# Varying a nanobody against an Smr domain-containing protein

The target is an Smr domain-containing protein from Chloroflexota.

Target sequence: MYDNGRGQADELRLRHLTVDEALPLLDRFLHDAYVDGLTHARIIHGKGTGTLRETVRRELKKHPLVKSFRPGQNREGGEGVTVVEFTES

Starting nanobody sequence: QVQLVESGGGLVQPGGSLRLSCVASGFDDSGYYSPVSGWFRQAPGKEREGLSRILDIRGPKTSYSDSVKGRFTISRDNAKNTVYLQMNSLKPEDTAVYYCARSRGLLSYDEEYWYWGQGTQVTVSS

The predicted pose of the binder on its target:
Amino acid sequence: MYDNGRGQADELRLRHLTVDEALPLLDRFLHDAYVDGLTHARIIHGKGTGTLRETVRRELKKHPLVKSFRPGQNREGGEGVTVVEFTES
Amino acid sequence: QVQLVESGGGLVQPGGSLRLSCVASGFDDSGYYSPVSGWFRQAPGKEREGLSRILDIRGPKTSYSDSVKGRFTISRDNAKNTVYLQMNSLKPEDTAVYYCARSRGLLSYDEEYWYWGQGTQVTVSS
């Protein structure tokens, strides 16, 4: 089972986590979100030093379920958020 | 117990093709989640490079590094527990030891801790 974030199936909150804490949650979330049929999801990692953001984006770039990703727009949370588009079924 | 065995490496001329195979045995794949399988390579004096990954959820889902996209194709035959890497348009810079690897359950990150094969040599030379 996975924790799909705080009250939303399409959102994963990683703020204030270390990389070692965040990556297992990210991996589980991406899998479960895809299986549940989501086409898009939001990863909230924050800005901080940029380490978590960079690590998340590096993982997304190589992940087979991810078609594309981009920084959040201003209304989506900006550089503290990454928006993921999943590949088609 | 668990084992990954690569085959299909060898010497080939630039522009040529090779197909690598990775046969898996001893794995328990009865869980809810499919593991990620991948191909990696390492040339002498260089860091190991991830080339391609495959995850089988509602059919195969694949990703490729920029260095091989368009030239290499990963595929899987679940009946044979085998993952393939078709390598076309080979270049001298593709010379390396090629490894297949497989994640532990859901965890597709931190590939150092995946299960790894022994590797197969691919040499691209005139």

All structures and outcomes here are computed predictions, and none has been measured in a laboratory.

## Arg58 in CDR2

The first mutant changes binder arginine 58 to histidine, and predicted affinity falls far below that of the template, the best design so far and at present the starting sequence. Arg58 lies against target Val35 and hydrogen-bonds to its backbone, whereas the mutant cannot be placed reliably on the target. Histidine may be too short to reach that backbone.

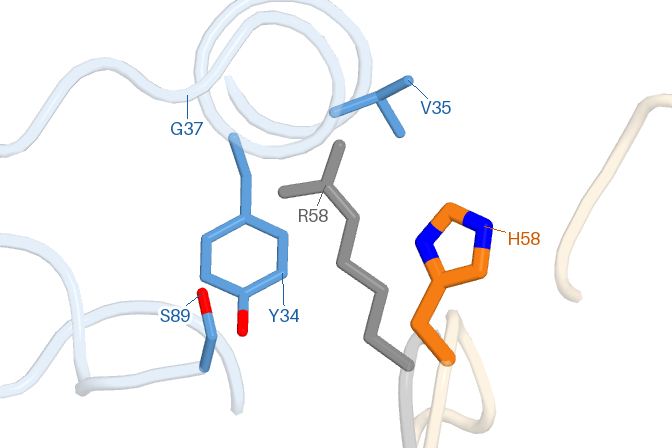
Arginine 58 to histidine, overlaid on the template's pose, with the old side chain gray, the new one orange and target Tyr34, Val35 and Ser89 blue. Dashes in these pictures mark polar contacts in a single prediction; the text goes by what most predictions agree on, which may be fewer bonds.

With binder arginine 58 changed to tyrosine, the nanobody is predicted to bind far less strongly than the template. Again no dependable complex emerges. Tyrosine is longer than histidine, but its rigid ring probably cannot direct a hydrogen bond toward target Val35 as flexible arginine does.

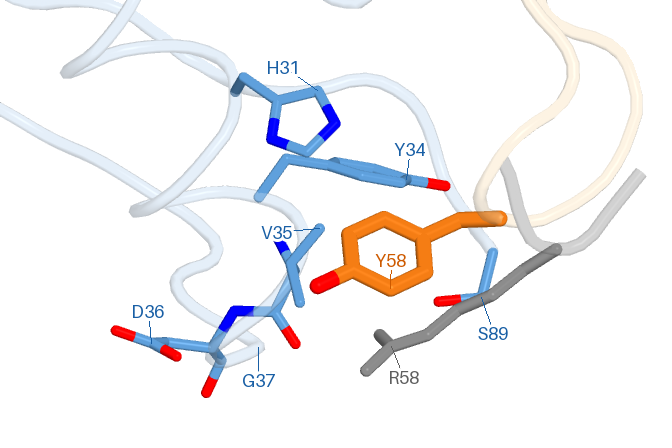
Arginine 58 to tyrosine, overlaid near target Tyr34, Val35 and Asp36.

## Tyr109 in CDR3 and Lys61 in CDR2

Consider binder tyrosine 109 to valine. It severely hurts predicted binding. The tyrosine rests against Leu23 on a target helix, and with valine the binding arrangement becomes uncertain. A small, branched side chain may not cover the surface that the ring does.

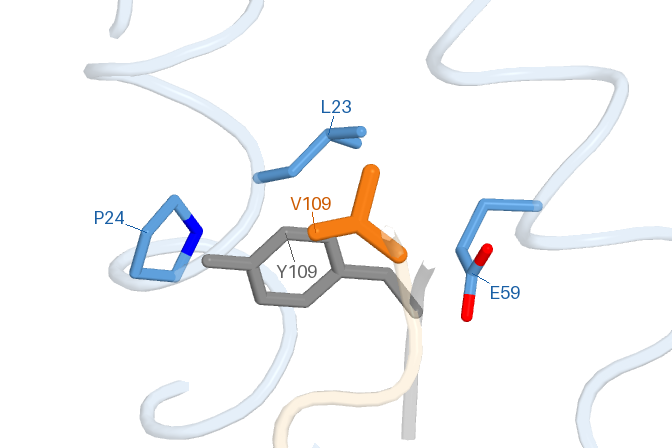
Tyrosine 109 to valine, overlaid near target Leu23, Pro24 and Glu59.

Changing binder lysine 61 to tyrosine and serine 108 to lysine gives a large loss of predicted affinity. Lys61 hydrogen-bonds to target Tyr34 and lies among target Tyr34, Pro64, Leu65, Thr87 and Ser89, while Ser108 only grazes target Glu59. The mutant has no trustworthy placement. A ring may fit poorly where the slender lysine sits, but either mutation could be responsible.

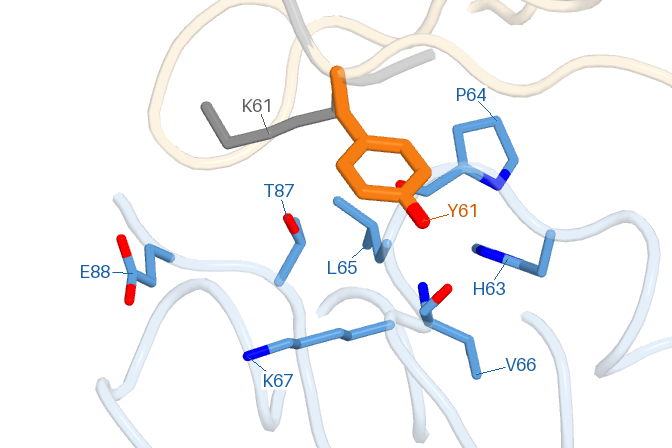
Lysine 61 to tyrosine, overlaid near target Pro64, Leu65 and Thr87.

The mutant with binder tyrosine 109 changed to isoleucine is expected to bind less strongly than the template. Its geometry is too uncertain to show whether the contact with target Leu23 survives. The loss is milder than with valine, perhaps because isoleucine replaces more of the ring's nonpolar surface.

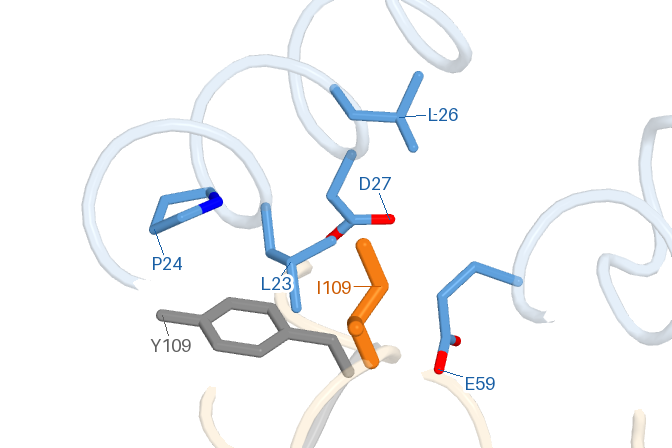
Tyrosine 109 to isoleucine, beside target Leu23, Pro24, Leu26 and Asp27.

## The target helix around Asp27 and His31

Take binder tyrosine 33 to asparagine together with leucine 107 to histidine. The pair helps predicted binding, and this mutant becomes the template. Previously, Tyr33 in CDR1 touches target His31, and the backbone of Leu107 in CDR3 hydrogen-bonds to target Asp27. Neither replacement makes a lasting contact. Binder Ile57 also leaves target His31, and binder Lys61 loses its hydrogen bond to target Tyr34, so the contacts do not explain the gain.

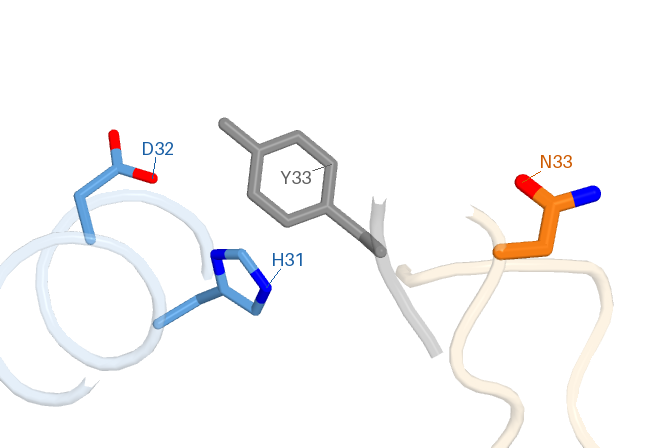
Tyrosine 33 to asparagine, beside target His31 and Asp32.

Mutating binder serine 108 to lysine brings a large loss of predicted affinity. In this template Ser108 hydrogen-bonds to target Asp27, while the mutant finds no convincing position. A positive charge might seem well suited to an aspartate, but lysine is probably too long to reproduce serine's close hydrogen bond.

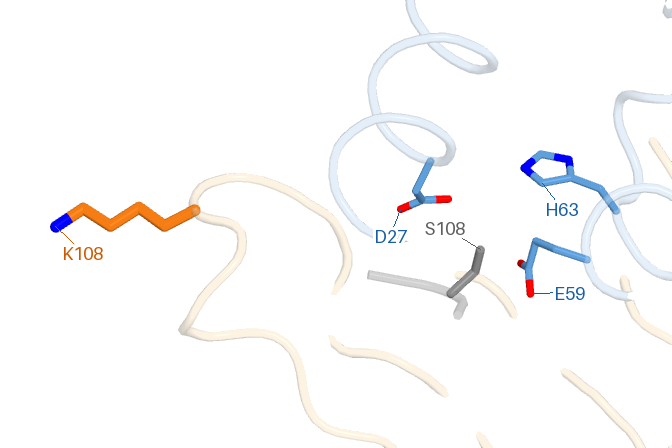
Serine 108 to lysine, overlaid near target Asp27, Glu59 and His63.

With binder leucine 55 changed to tyrosine and tyrosine 109 to tryptophan, modelled binding is far weaker than the template's. Leu55 in CDR2 meets target Pro64 and Leu65, and Tyr109 covers target Leu23, Pro24 and Asp27. The mutant's contacts cannot be assigned. Both mutations add bulk and could crowd the interface, though their effects cannot be separated.

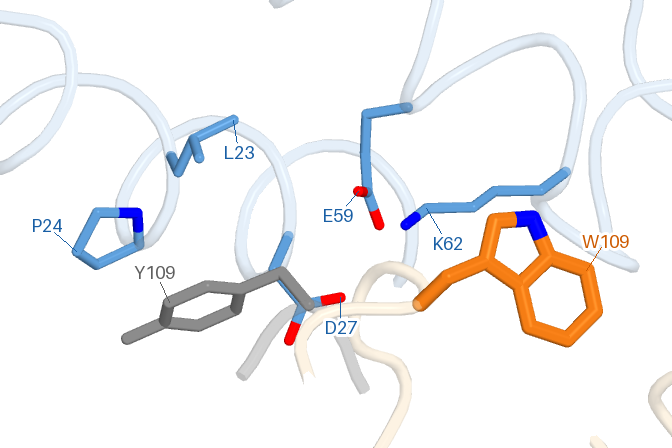
Tyrosine 109 to tryptophan, overlaid near target Leu23, Pro24 and Asp27.

Now consider binder asparagine 33 to tyrosine, a reversion. It helps predicted binding and is carried forward. Where asparagine has no stable partner, the ring again meets target His31. Binder Tyr32 joins it there, while binder Leu106 gains contact with target Asp27 and binder Ser108 adds a backbone hydrogen bond to it.

This new template differs from the start only by leucine 107 to histidine, which isolates that mutation as favorable. It may act indirectly, through the shape of CDR3.

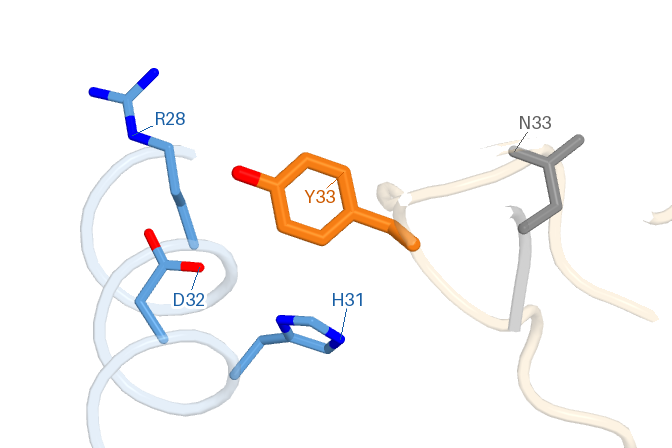
Asparagine 33 to tyrosine, beside target Arg28, His31 and Asp32.

## The target's Pro64 loop and neighboring helices

Changing binder threonine 62 to tryptophan sharply lowers predicted affinity. Thr62 in CDR2 only brushes target Pro64, and the mutant yields no reliable complex. A light contact need not mean spare room, and the large indole may collide with the target or distort CDR2.

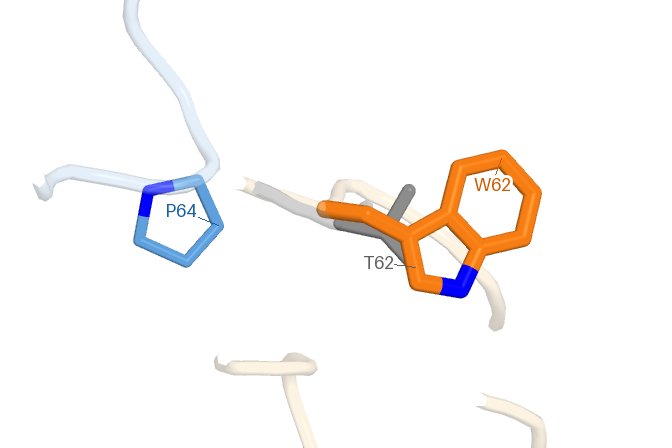
Threonine 62 to tryptophan, overlaid near target Pro64.

The mutant combining binder tyrosine 32 to valine with tyrosine 109 to glutamate is predicted to bind far less strongly. Tyr32 touches target His31, and Tyr109 spans target Leu23, Pro24, Asp27 and Glu59. Without these rings, the nanobody's position is unresolved. Glutamate could be repelled by the two acidic residues, although the valine may also contribute.

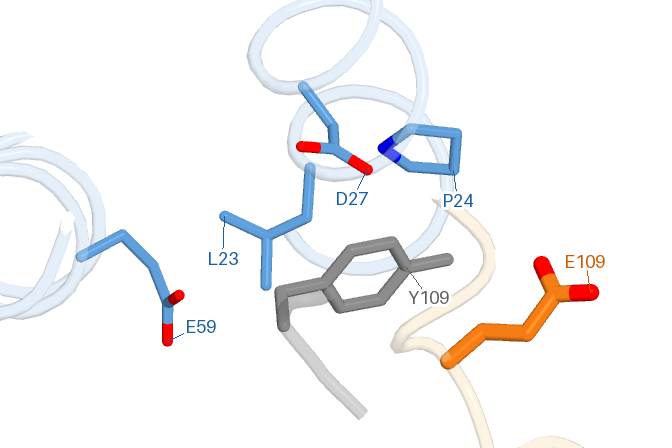
Tyrosine 109 to glutamate, overlaid near target Leu23, Asp27 and Glu59.

Next comes binder glutamate 111 to aspartate, in CDR3. It hurts predicted binding. Glu111 forms a salt bridge with target Lys62, but aspartate holds no consistent contact, presumably because it is one methylene shorter. Binder Ser108 also loses its hydrogen bonds to target Asp27, and binder Tyr109 parts from target Glu59.

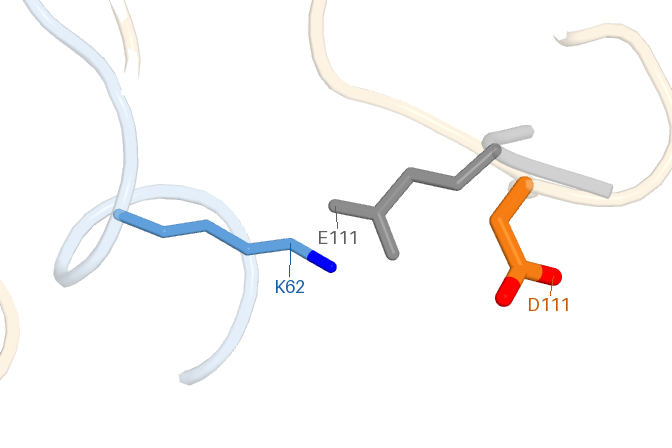
Glutamate 111 to aspartate, beside target Lys62.

Mutating binder tyrosine 33 to threonine gives a loss of predicted affinity. Threonine does not maintain the ring's contact with target His31. Binder Tyr32 leaves that histidine too, and binder Leu106 leaves target Asp27. Together with the asparagine result, this suggests that Tyr33 helps seat its neighbors against the helix.

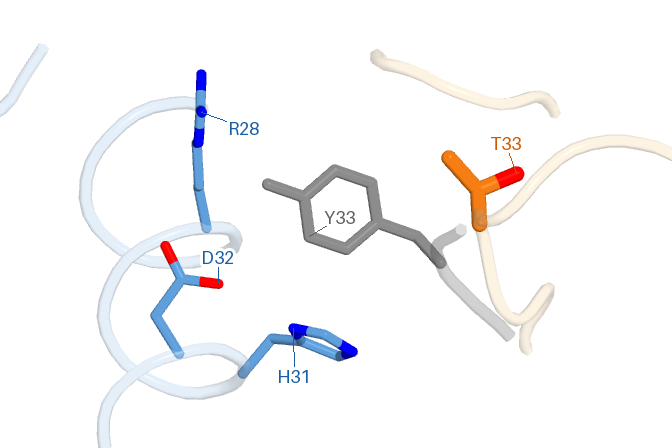
Tyrosine 33 to threonine, beside target Arg28, His31 and Asp32.

With binder lysine 61 changed to arginine, the nanobody is expected to bind far less strongly. Arginine keeps lysine's contacts with target Tyr34, Pro64, Leu65 and Ser89 and adds a hydrogen bond to Tyr34, but loses target Thr87. Meanwhile binder Tyr32 and Tyr33 separate from target His31, and binder Ile57 from target Leu65. Accommodating the broader guanidinium group seems to cost packing elsewhere.

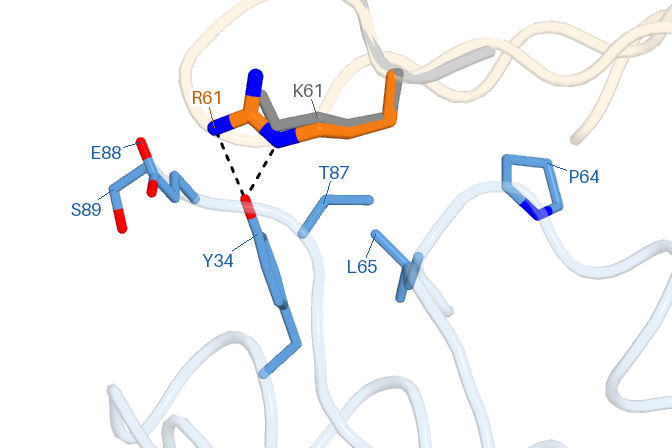
Lysine 61 to arginine, among target Tyr34, Pro64, Leu65, Thr87 and Ser89.

## CDR3 along the helix and CDR2 beside target Tyr34

Consider binder serine 108 to tyrosine. It helps predicted binding, and the mutant becomes the template. Serine hydrogen-bonds to target Asp27 through both side chain and backbone. Tyrosine keeps the backbone bond and lies against target Asp27 and His63, while binder Tyr109 gains its own backbone bond to Asp27. The flat ring plausibly offers a packing surface that serine and lysine lack.

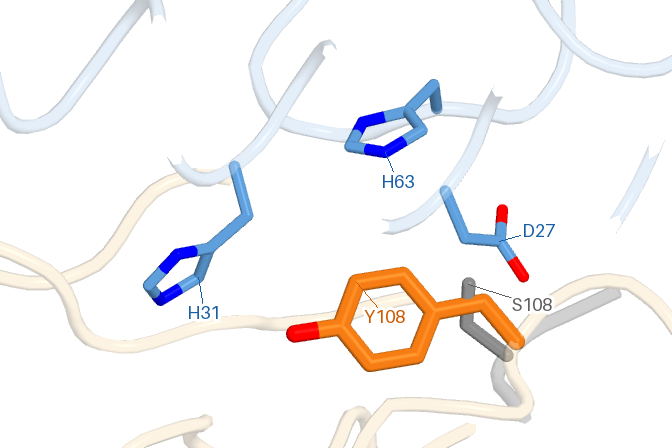
Serine 108 to tyrosine, beside target Asp27, His31 and His63.

Changing binder arginine 58 to glutamine and leucine 106 to tyrosine produces a large loss of predicted affinity. Arg58 now rests on target Tyr34 and hydrogen-bonds to its backbone and to target Ser89. Leu106 fits against target Asp27, Arg28 and His31. The mutant cannot be positioned with confidence, and shorter reach at 58, extra bulk at 106 or both may be the cause.

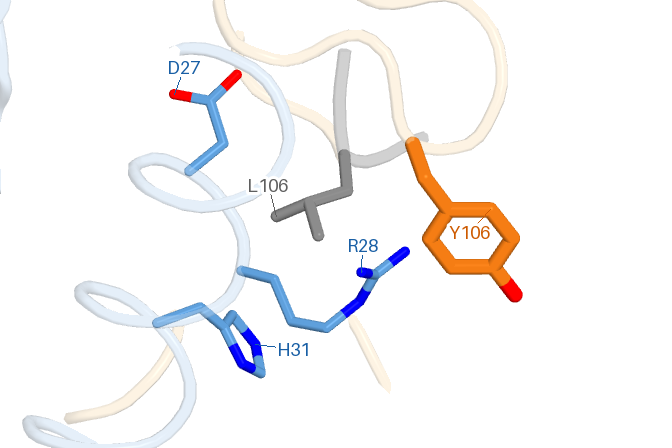
Leucine 106 to tyrosine, overlaid near target Asp27, Arg28 and His31.

The mutant with binder arginine 58 changed to tryptophan is predicted to bind far less strongly. No credible arrangement replaces arginine's links to target Tyr34 and Ser89. As with histidine and tyrosine, a ring appears unable to stand in for a flexible, charged chain with several hydrogen-bond donors.

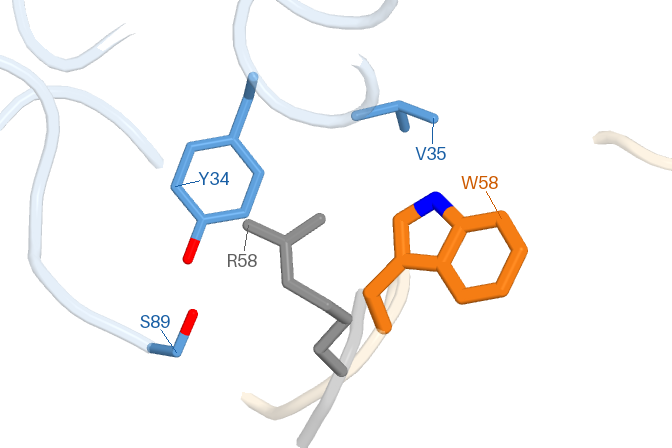
Arginine 58 to tryptophan, overlaid near target Tyr34, Val35 and Ser89.

Take binder tyrosine 109 to proline. It greatly hurts predicted binding. Proline still touches target Leu23 and Asp27 and trades target Pro24 for Glu59, but it has no amide hydrogen, and the backbone bond to Asp27 disappears. Binder Leu106 also loses target Asp27 and His31, and binder Arg58 its bond to target Ser89, suggesting that the disturbance spreads.

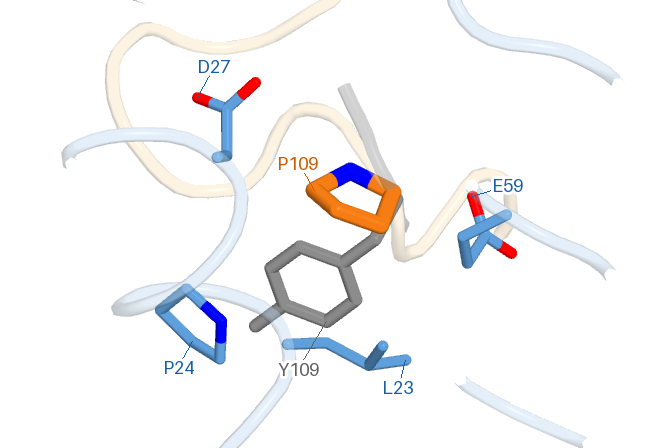
Tyrosine 109 to proline, beside target Leu23, Pro24, Asp27 and Glu59.

Mutating binder tyrosine 109 to leucine lowers predicted affinity. Leucine retains the packing and backbone bond at target Asp27, which may be why it costs less than proline, but exchanges target Leu23 and Pro24 for Leu26 and Glu59. Binder Tyr108 shifts its packing from target Asp27 and His63 to His31, which binder Ile57 no longer touches.

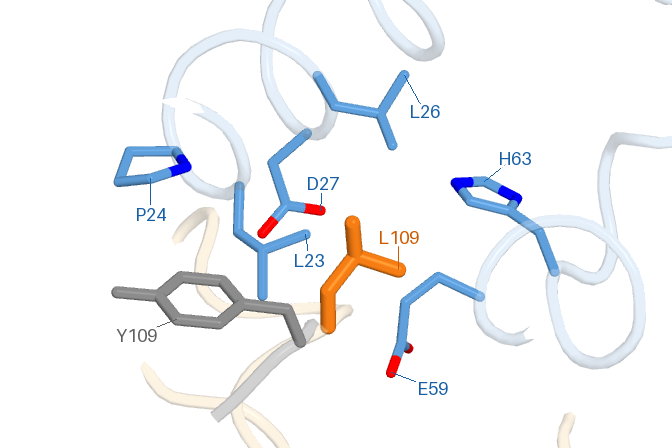
Tyrosine 109 to leucine, beside target Leu23, Leu26, Asp27 and Glu59.

## The whole interface

The best design carries leucine 107 to histidine and serine 108 to tyrosine. Its complex is confidently modelled, and its predicted binding is far better than the starting nanobody's.

Final sequence: QVQLVESGGGLVQPGGSLRLSCVASGFDDSGYYSPVSGWFRQAPGKEREGLSRILDIRGPKTSYSDSVKGRFTISRDNAKNTVYLQMNSLKPEDTAVYYCARSRGLHYYDEEYWYWGQGTQVTVSS

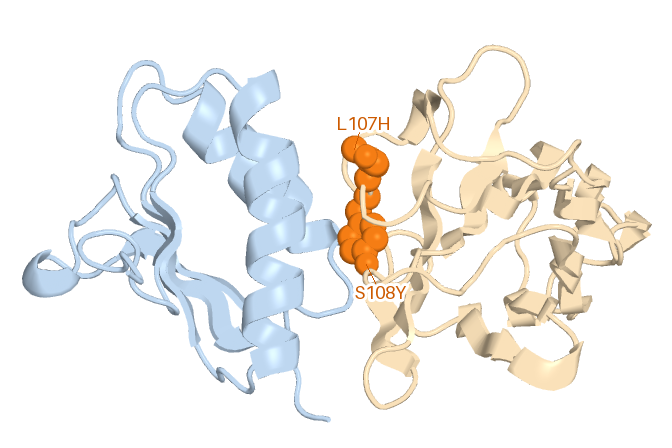
The final complex, with the target pale blue, the binder pale orange and the side chains that differ from the start as orange spheres.

Along the target helix from Leu23 to His31, the predictions favor aromatic and nonpolar packing. Binder Tyr32, Tyr33 and Leu106 gather around target His31, while binder Tyr108 and Tyr109 cover target Asp27 and bond to it through their backbones. Tyrosine outperforms every alternative tried at binder positions 33, 108 and 109, and histidine is preferred to leucine at 107.

Around target Tyr34, Pro64 and Leu65, the favored design places the binder's nonpolar Leu55 and Ile57 and its long, flexible Arg58 and Lys61. Target Lys62 calls for the reach of binder Glu111. The framework contributes too, with binder Ser63 bonding to the backbone of target Lys62 and binder Asp66 forming a salt bridge with target Lys61, though neither is varied.

The predictions argue against rings at binder position 58, tryptophan at 62, lysine at 108, and aliphatic side chains or proline at 109. Extra bulk at 55 and 106 is suspect, but appears only in double mutants. Even arginine at 61 and aspartate at 111 are disfavored, so this target appears to need side-chain length and shape matched as carefully as charge.